Design review: a minibinder against an actinomycete MarR family regulator

The binder covers a mixed surface on its target, a DNA-binding MarR family transcriptional regulator from Actinomycetes. On one side are arginine-rich helices from near the N-terminus. In the middle lies a helix that presents glycines and hydrophobic side chains, and beyond it are short strands and the loops around them.

Target sequence: MSADDRAARTDSSNARRASFRASREAEARVLLLIDGFSRKTTGPRTLEGRVKLAKLDFLLRYPRYLATVLASRGLREADREALDRQDSPLESRMMRYRYGPWDPSYFAVLGSLVGRGLIEVVPAEGTNALGYRTTESGAALADHFKEDGAFEDMVGRIMLLRRHLDLTGESLKKMLYDLPEVADATWHEELT

The starting design is a minibinder of 94 residues: DDEDDEDEEIDLEVDEDNTLYIDYYDSKGEEILSVATEINEELSKELKESKKKKKFTKKQLKKLAQIIYIMLLPPDTKKEYTKMKKKIYKSLKK

Modelled complex:
């Protein structure tokens, strides 16, 4: 399709509903998160439900809030110190001014990952929810990212999420609502 | 009213940039969804060929159903996924 034909089609689609394009950074992050849960040694090898995905991704993006949530859950001192070093005080404060965990771009991220053959949707065992799991190709790409040192801290946080917070989306939602910073957010309606 | 949804229509188009366009209409012809998403080269070639023949394989239908399901902001339950998947399969086989 030429650029002119694409422009005409895009205009027609925009008259009804905006098209979304996922960022590559968000795609890599969400792929790694889903892959981490696809490799669990206990329980279903999936990440179960979009609410759980959104809450885990929030904690993945904000090491400060992850450390706070894990303080009462047996977080080892070395891991707490690592999270403290990974905190970005400006980013953590900016959380109050961002939209909630679900915006239309999440659907673009998930749609792209499925369309590119990197993840699949499966029935989650033991729940009424659907699960997300990496495909063979998605797992291989996730392995490639893991060998890039730039993702080392993120992978470490994903391991903490899997170890301590492989809970239901409802449990995670309640846990996040108890955080003072989330409760004080002026844009906060519901985290899904 | 599961039985009343037999006339839903899904139109698919794949461009040269491996972008899949999806237009989905209810039984009354009203647009439910109009979206676009990136797909890989292998799927792009397969869908272009299958669209010319107007026949999708089961593997292709499964992949398309997953993409459409995610893009429709669907309910997160197994029952609703199965129901939606059946509707999508029926529409794509037309």
């Amino acid at each position: 399709m030429s650029a002119d034909d694409r422009a005409a089609r895009t205009d027609s689609s925009n008259a009804r509903r905006a098209s979304f394009r996922a960022s590559r950074e968000a795609e890599a992050r969400v792929l790694l998160l889903i892959d981490g849960f696809s490799r669990k040694t206990t329980g279903p090898r999936t990440l179960e439900g979009r609410v759980k995905l959104a809450k885990l991704d929030f904690l993945l993006r904000y090491p400060r809030y992850l450390a706070t949530v894990l303080a009462s859950r047996g977080l080892r001192e070395a891991d707490r110190e690592a999270l403290d070093r990974q905190d970005s005080p400006l980013e953590s404060r900016m959380m109050r001014y961002r939209y909630g965990p679900w915006d239309p771009s999440y659907f673009a991220v998930l749609g792209s990952l499925v369309g590119r053959g990197l993840i699949e949707v499966v029935p989650a065992e033991g729940t009424n929810a659907l699960g997300y799991r990496t495909t063979e190709s998605g797992a291989a790409l996730a392995d490639h990212f893991k060998e890039d040192g730039a993702f080392e801290d993120m992978v470490g946080r994903i391991m903490l999420l899997r170890r301590h917070l492989d809970l239901t989306g409802e449990s995670l939602k309640k846990m996040l609502y108890d955080l003072p910073e989330v409760a004080d957010a002026t844009w906060h309606e519901e985290l899904t | 009213d599961d039985e009343d949804d037999e006339d839903e229509e899904i139109d698919l188009e794949v461009d040269e940039d491996n972008t899949l366009y999806i237009d989905y209409y209810d039984s009354k012809g009203e647009e439910i969804l109009s979206v676009a998403t990136e797909i890989n080269e292998e799927l792009s070639k397969e869908l272009k060929e299958s669209k010319k023949k107007k026949k999708f394989t089961k593997k292709q239908l499964k992949k398309l159903a997953q993409i459409i399901y995610i893009m429709l902001l669907p309910p997160d339950t197994k029952k609703e996924y199965t129901k939606m998947k059946k509707k999508i399969y029926k529409s794509l086989k037309k």

All structures here are computed, and every outcome comes from a prediction of the interface, not a measurement. Each variant makes one swap in the parent, meaning the best design up to that point, and is compared with it.

1. N40Y. Binder Asn40 sits in the loop after the third strand, where its backbone hydrogen-bonds to that of target Gly115. It also packs against target Arg116 and hydrogen-bonds to its backbone. Predicted affinity is lower with tyrosine, and the parent stays. The variant cannot be placed on the target with confidence, so its contacts are unknown. A likely reading is that the compact amide suits this close approach to the target's main chain, while a large ring cannot reproduce the fit.

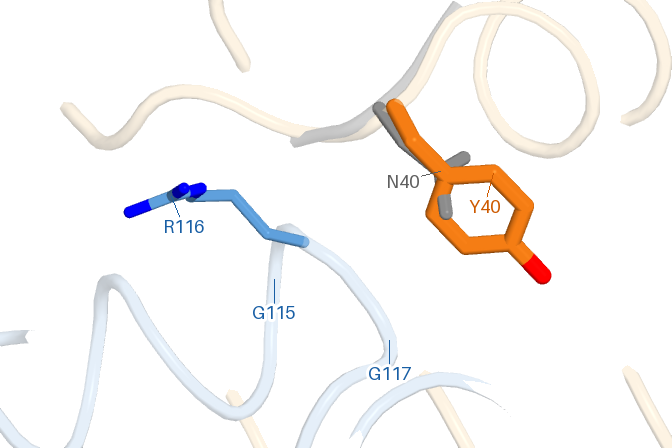
The N40Y swap beside target Gly115, Arg116 and Gly117, with the old side chain in gray, the new one in orange and target residues in blue. These views use one predicted model apiece and draw its polar contacts as dashes; the text follows the consensus of the predictions, so the two can differ.

2. L43P. Leu43, in the binder's first helix, only grazes target Gly115. The swap gives a much lower predicted affinity and is dropped. No reliable pose emerges, and so slight a contact hardly explains so large a loss. Proline lacks the amide hydrogen that helices rely on, so it probably distorts this helix and may displace the loop that leads into it.

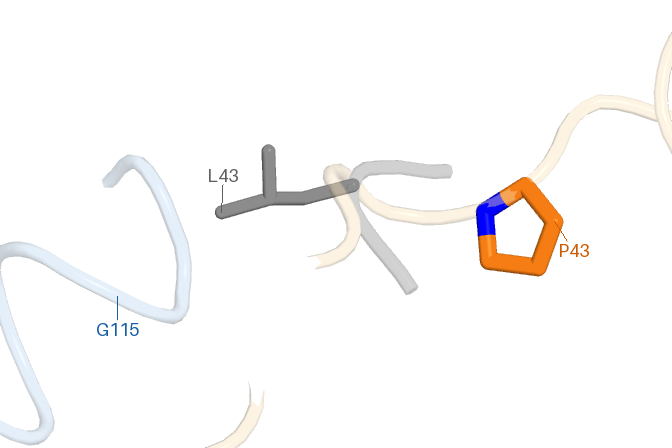
L43P near target Gly115, with the variant laid onto the parent's pose.

3. K63E. From the second helix, binder Lys63 packs against target Val114 and hydrogen-bonds to its backbone. With glutamate here, predicted affinity is lower, so lysine stays. Glu63 makes no lasting contact with the target. Val114 lies near the end of a target helix, where backbone carbonyls tend to welcome a positive hydrogen-bond donor. A shorter, negative side chain cannot play that part, which plausibly accounts for the loss.

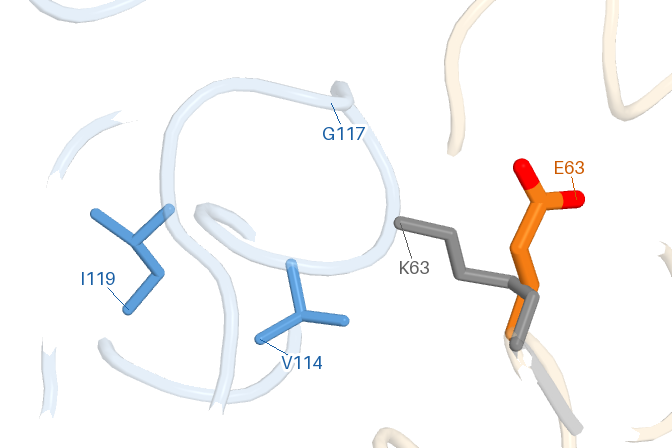
K63E with target Val114, Gly117 and Ile119.

4. I39D. Binder Ile39, the loop residue just before Asn40, rests on target Gly115. Predicted affinity is far lower, and the swap is discarded. The model finds no dependable binding arrangement for this variant. Glycine leaves a flat patch on a helix that a nonpolar side chain can cover closely. Aspartate probably gives up that packing and adds the cost of stripping water from a charge.

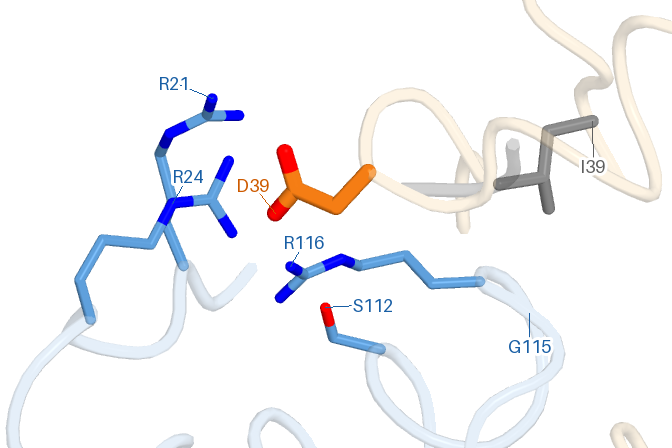
I39D laid onto the parent's pose, with target Arg21, Arg24, Ser112, Gly115 and Arg116.

5. E13D. Glu13, on the binder's first strand, has no persistent contact with the target. Shortening it leaves predicted affinity about the same, and the parent is kept. Asp13 finds no steady partner either. Elsewhere, binder Ile70 loses its packing against target Val114, with no evident cost. Keeping the charge at a position that holds nothing is the kind of change an interface would be expected to tolerate.

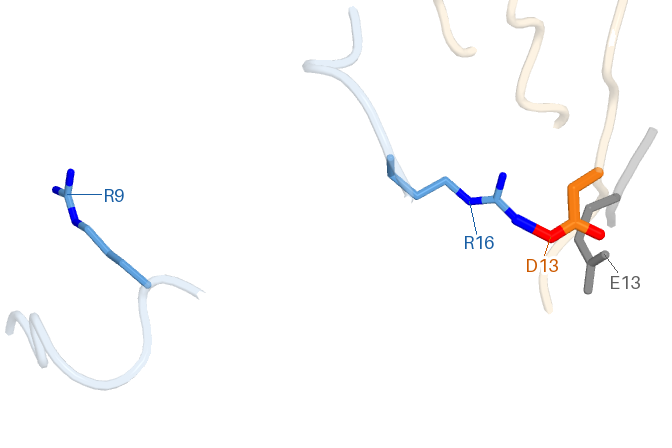
E13D with target Arg9 and Arg16.

6. E16Q. Binder Glu16 lies in the loop after the first strand and holds on to no target residue. Predicted affinity is essentially unchanged, so glutamate remains. Gln16 is likewise unengaged, and this particular negative charge seems dispensable. A hydrogen bond appears between binder Asp76 and target Tyr132, but it brings no visible benefit.

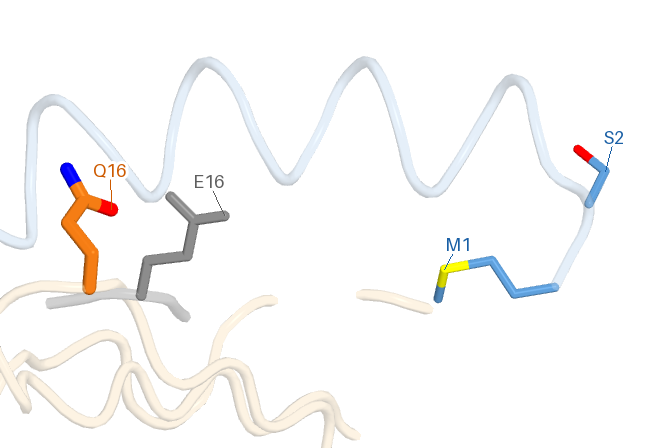
E16Q with target Met1 and Ser2.

7. T77S. Thr77, in the loop leading into the binder's third helix, brushes target Asn128, Ala129 and Leu130. Serine gives a higher predicted affinity, and this variant becomes the parent. Ser77 still touches Asn128 and Leu130 lightly, while neighboring binder Asp76 loses its backbone hydrogen bond to target Leu130. These contacts do not explain the gain. Removing a methyl group while keeping the hydroxyl may let the loop settle more easily against the target.

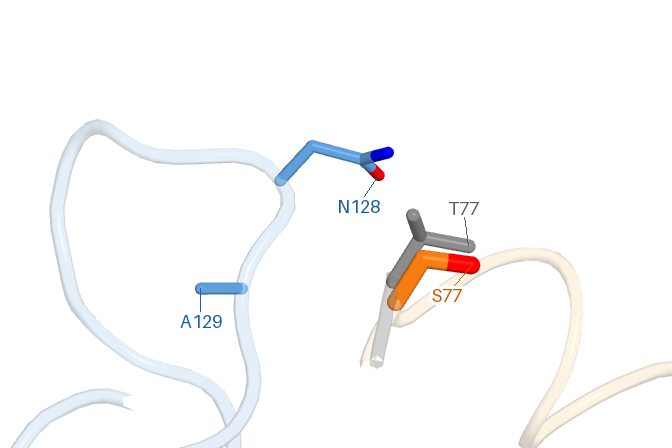
T77S beside target Asn128 and Ala129.

8. I67T. Ile67, on the binder's second helix, packs against target Val114 and Gly115. The result is a much lower predicted affinity, and isoleucine is retained. The variant's placement is too uncertain to read contacts from. Threonine is branched like isoleucine, but it is smaller and carries a hydroxyl. It probably leaves the nonpolar patch poorly covered and puts a polar group where it has no good partner.

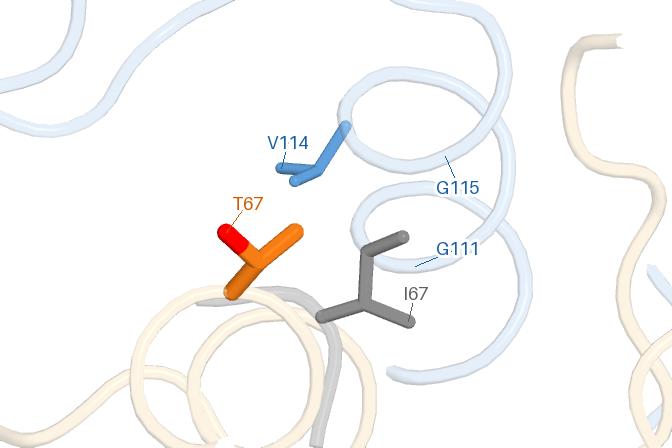
I67T facing target Gly111, Val114 and Gly115.

9. L72S. Binder Leu72 lies in the loop just after the second helix and makes no sustained contact with the target. Predicted affinity is higher, so Ser72 joins Ser77 in the new parent. The serine does not engage the target either, but a salt bridge forms elsewhere, between binder Asp23 and target Arg17. The effect is presumably indirect, perhaps a shift in how the binder sits. Whether the new bridge causes the gain or only accompanies it is unclear.

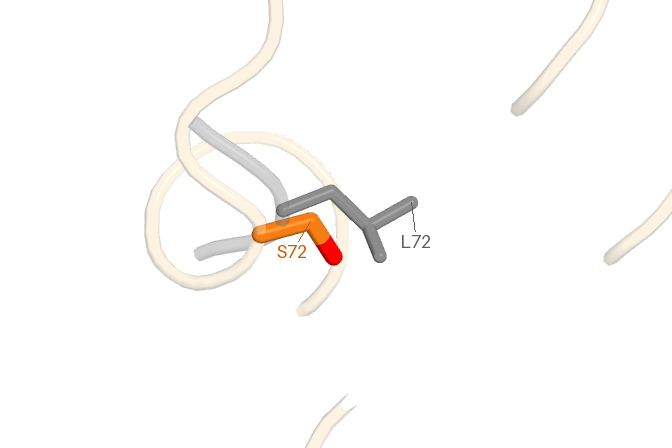
The L72S swap, with no target residue close enough to be drawn.

10. E9A. In this parent, Glu9 on the binder's first strand forms a salt bridge with target Arg9. Alanine leaves predicted affinity lower and is not adopted. Ala9 has no regular target contact. The salt bridge from binder Glu31 to target Arg16 also goes, as does the packing of binder Ile70 on target Tyr132. The acid seems to help hold the binder's strands against the arginine-rich region, so losing it may loosen more than its own pairing.

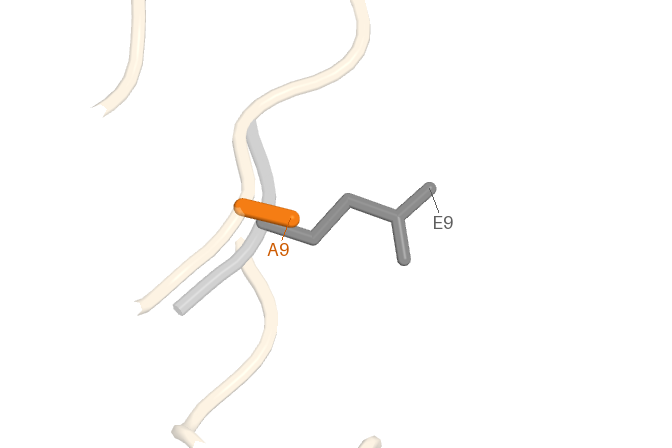
E9A with the parent laid onto the variant's pose, and no target residue near enough to be drawn.

11. K78L. Lys78, in the binder's third helix, packs against target Pro123 and Asn128 and hydrogen-bonds to the backbones of Ala124 and Thr127. Its own backbone bonds to that of Asn128. Predicted affinity stays about level, and the parent stands. Leu78 keeps the packing and the backbone bond with Asn128 but gives up the rest. The lysine's hydrogen bonds apparently add little net strength, perhaps because water competes well for them on a target loop.

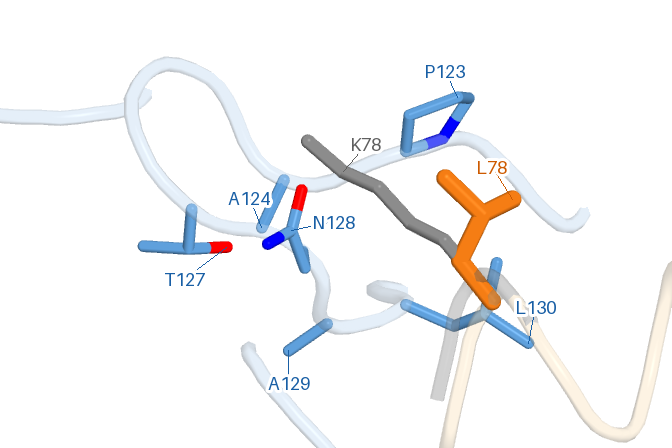
K78L along the target stretch from Pro123 to Leu130.

12. L73F. Binder Leu73, in the loop after the second helix, packs against target Phe107. There is no appreciable change in predicted affinity, so leucine stays. Phe73 packs on the same residue, while binder Ile70 loses contact with target Tyr132. The site appears to accept either hydrophobic side chain, with no reward for pairing one ring with another.

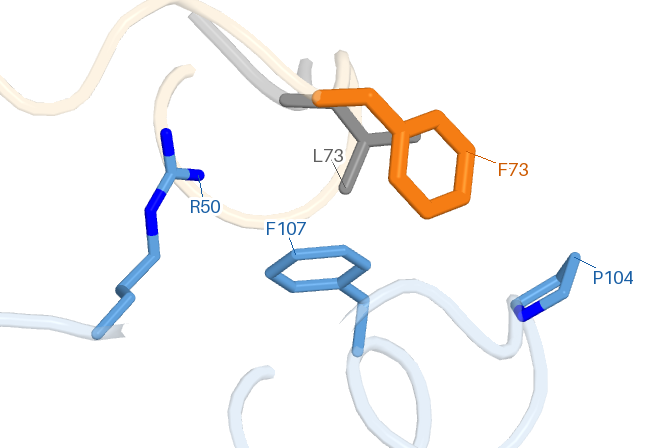
L73F with target Arg50, Pro104 and Phe107.

13. Y81A. Tyr81 reaches from the binder's third helix to pack against target Leu130. Cutting it back gives a lower predicted affinity, and the swap is set aside. Ala81 no longer holds a target contact. Binder Pro74 gains packing on target Arg50, but binder Ile70 loses target Tyr132 and binder Asp76 loses target Gly49. The ring probably both covers Leu130 and supports the neighboring contacts, which a methyl group is too small to do.

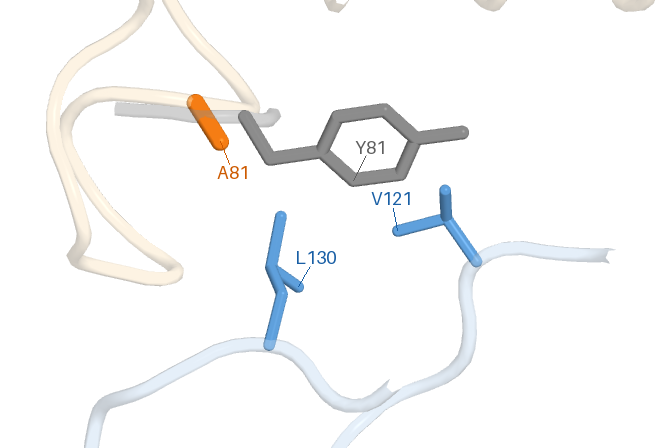
Y81A with target Val121 and Leu130.

14. I39H. This variant returns to binder Ile39 and its packing on target Gly115. Predicted affinity is far lower with histidine, so isoleucine again remains. His39 still lies against Gly115, but adjacent binder Glu38 stops packing on target Arg116. Taken with the aspartate result, this suggests that merely touching the glycine is not enough. The position seems to need the shape and nonpolar surface of an aliphatic side chain.

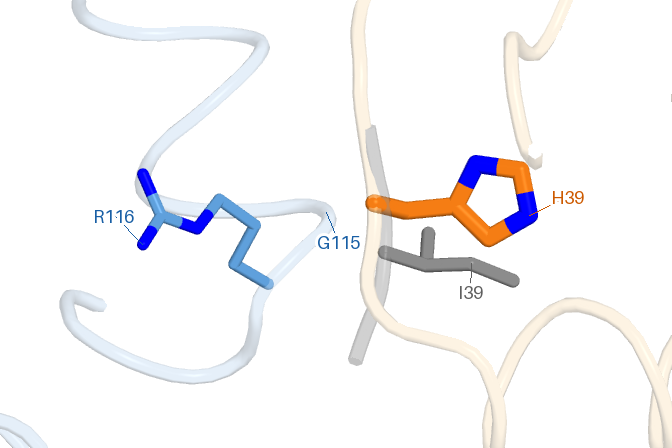
I39H beside target Gly115 and Arg116.

15. I70V. In this parent, Ile70 on the binder's second helix packs against target Leu110 and Tyr132. With valine, predicted affinity is higher, and the variant takes over as parent, carrying Ser72 and Ser77 with it. Val70 keeps Leu110 and trades Tyr132 for target Val114. It is still branched and nonpolar but one carbon smaller, which may let the binder's helix sit more snugly against the target's.

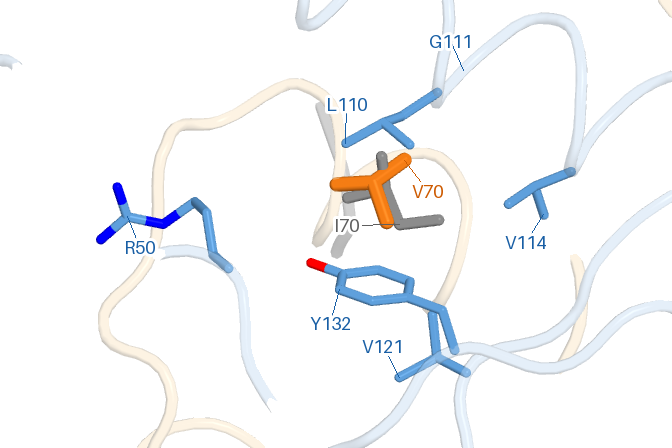
I70V among target Arg50, Leu110, Gly111, Val114, Val121 and Tyr132.

16. K78L. The same swap is now made in the Val70 parent. Here binder Lys78 packs on target Pro123, Asn128 and Ala129, with the same hydrogen bonds to Ala124, Thr127 and Asn128 as before. Predicted affinity is once more about the same, and lysine is kept. Leu78 retains the backbone bond to Asn128 and this time packs on Pro123. In both backgrounds, then, the charged tip looks optional, at least when the main-chain bond and some packing remain.

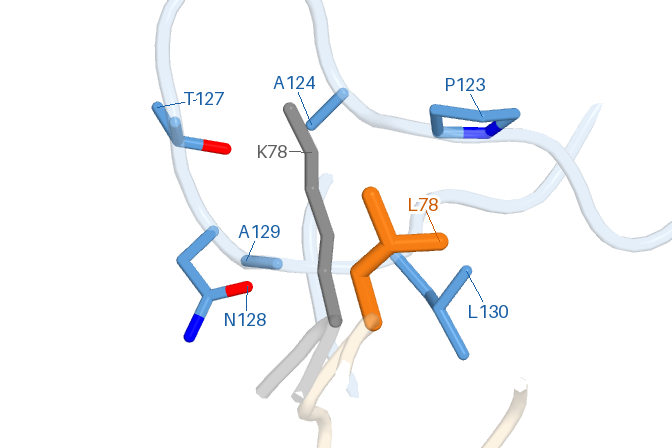
K78L in the Val70 parent, with target Pro123, Ala124 and Thr127 through Leu130.

17. Y69F. Tyr69, on the binder's second helix, packs against target Val121 and Leu130. Removing its hydroxyl makes little difference to predicted affinity, and the parent is unchanged. Phe69 stays on Leu130 but loses Val121. The ring probably supplies whatever this position contributes, with little owed to the hydroxyl.

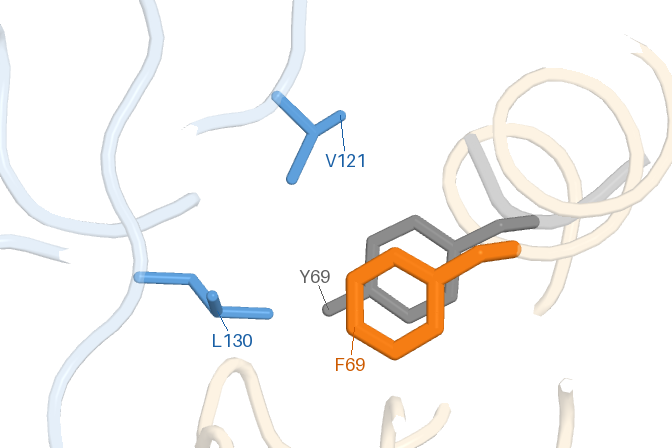
Y69F with target Val121 and Leu130.

The best design overall is variant 15, which carries I70V+L72S+T77S. Its predicted affinity is far higher than that of the starting design, and its interface is modelled with confidence.

Final sequence: DDEDDEDEEIDLEVDEDNTLYIDYYDSKGEEILSVATEINEELSKELKESKKKKKFTKKQLKKLAQIIYVMSLPPDSKKEYTKMKKKIYKSLKK

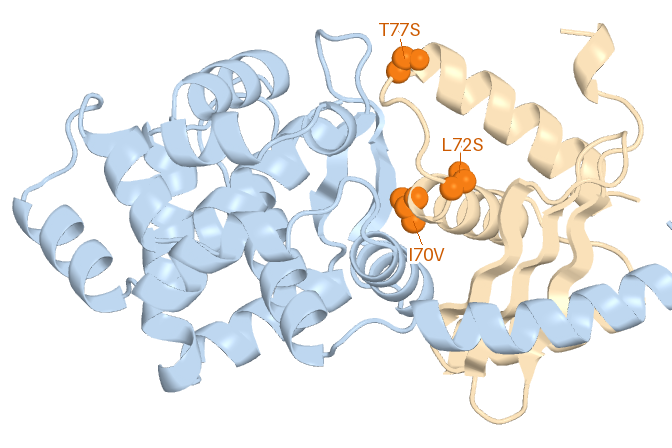
The whole final complex, with the target in pale blue, the binder in pale orange and the side chains that differ from the start as orange spheres.

The predictions favor, above all, close nonpolar cover of the target helix around Leu110, Val114 and Gly115. Binder positions 39 and 67 do best as isoleucine, and every polar replacement tried there brings a large predicted loss. At position 70, valine is preferred to isoleucine. Around this patch, the predictions favor Asn40 and Lys63, which hydrogen-bond to the target's backbone, over tyrosine and glutamate respectively.

On one flank, the target's arginines are met by acids. Binder Glu9, paired with target Arg6 in the final model, is preferred to alanine. Binder Asp11, Asp23, Glu31 and Glu38 also form salt bridges on this side, as Asp76 does with target Arg50 on the other, though none of these is tested by a swap. That other flank favors a large side chain such as Tyr81 over target Leu130, and accepts leucine or phenylalanine at binder position 73 against target Phe107. Serine is favored at binder loop positions 72 and 77, for reasons the contacts leave open, while positions 13, 16, 69 and 78 tolerate the swaps tried.

The changes to avoid, on these predictions, are polar groups on the Val114 and Gly115 patch, a bulky ring at binder position 40, an acid at 63, alanine at 9 or 81, and proline at 43 in the binder's first helix.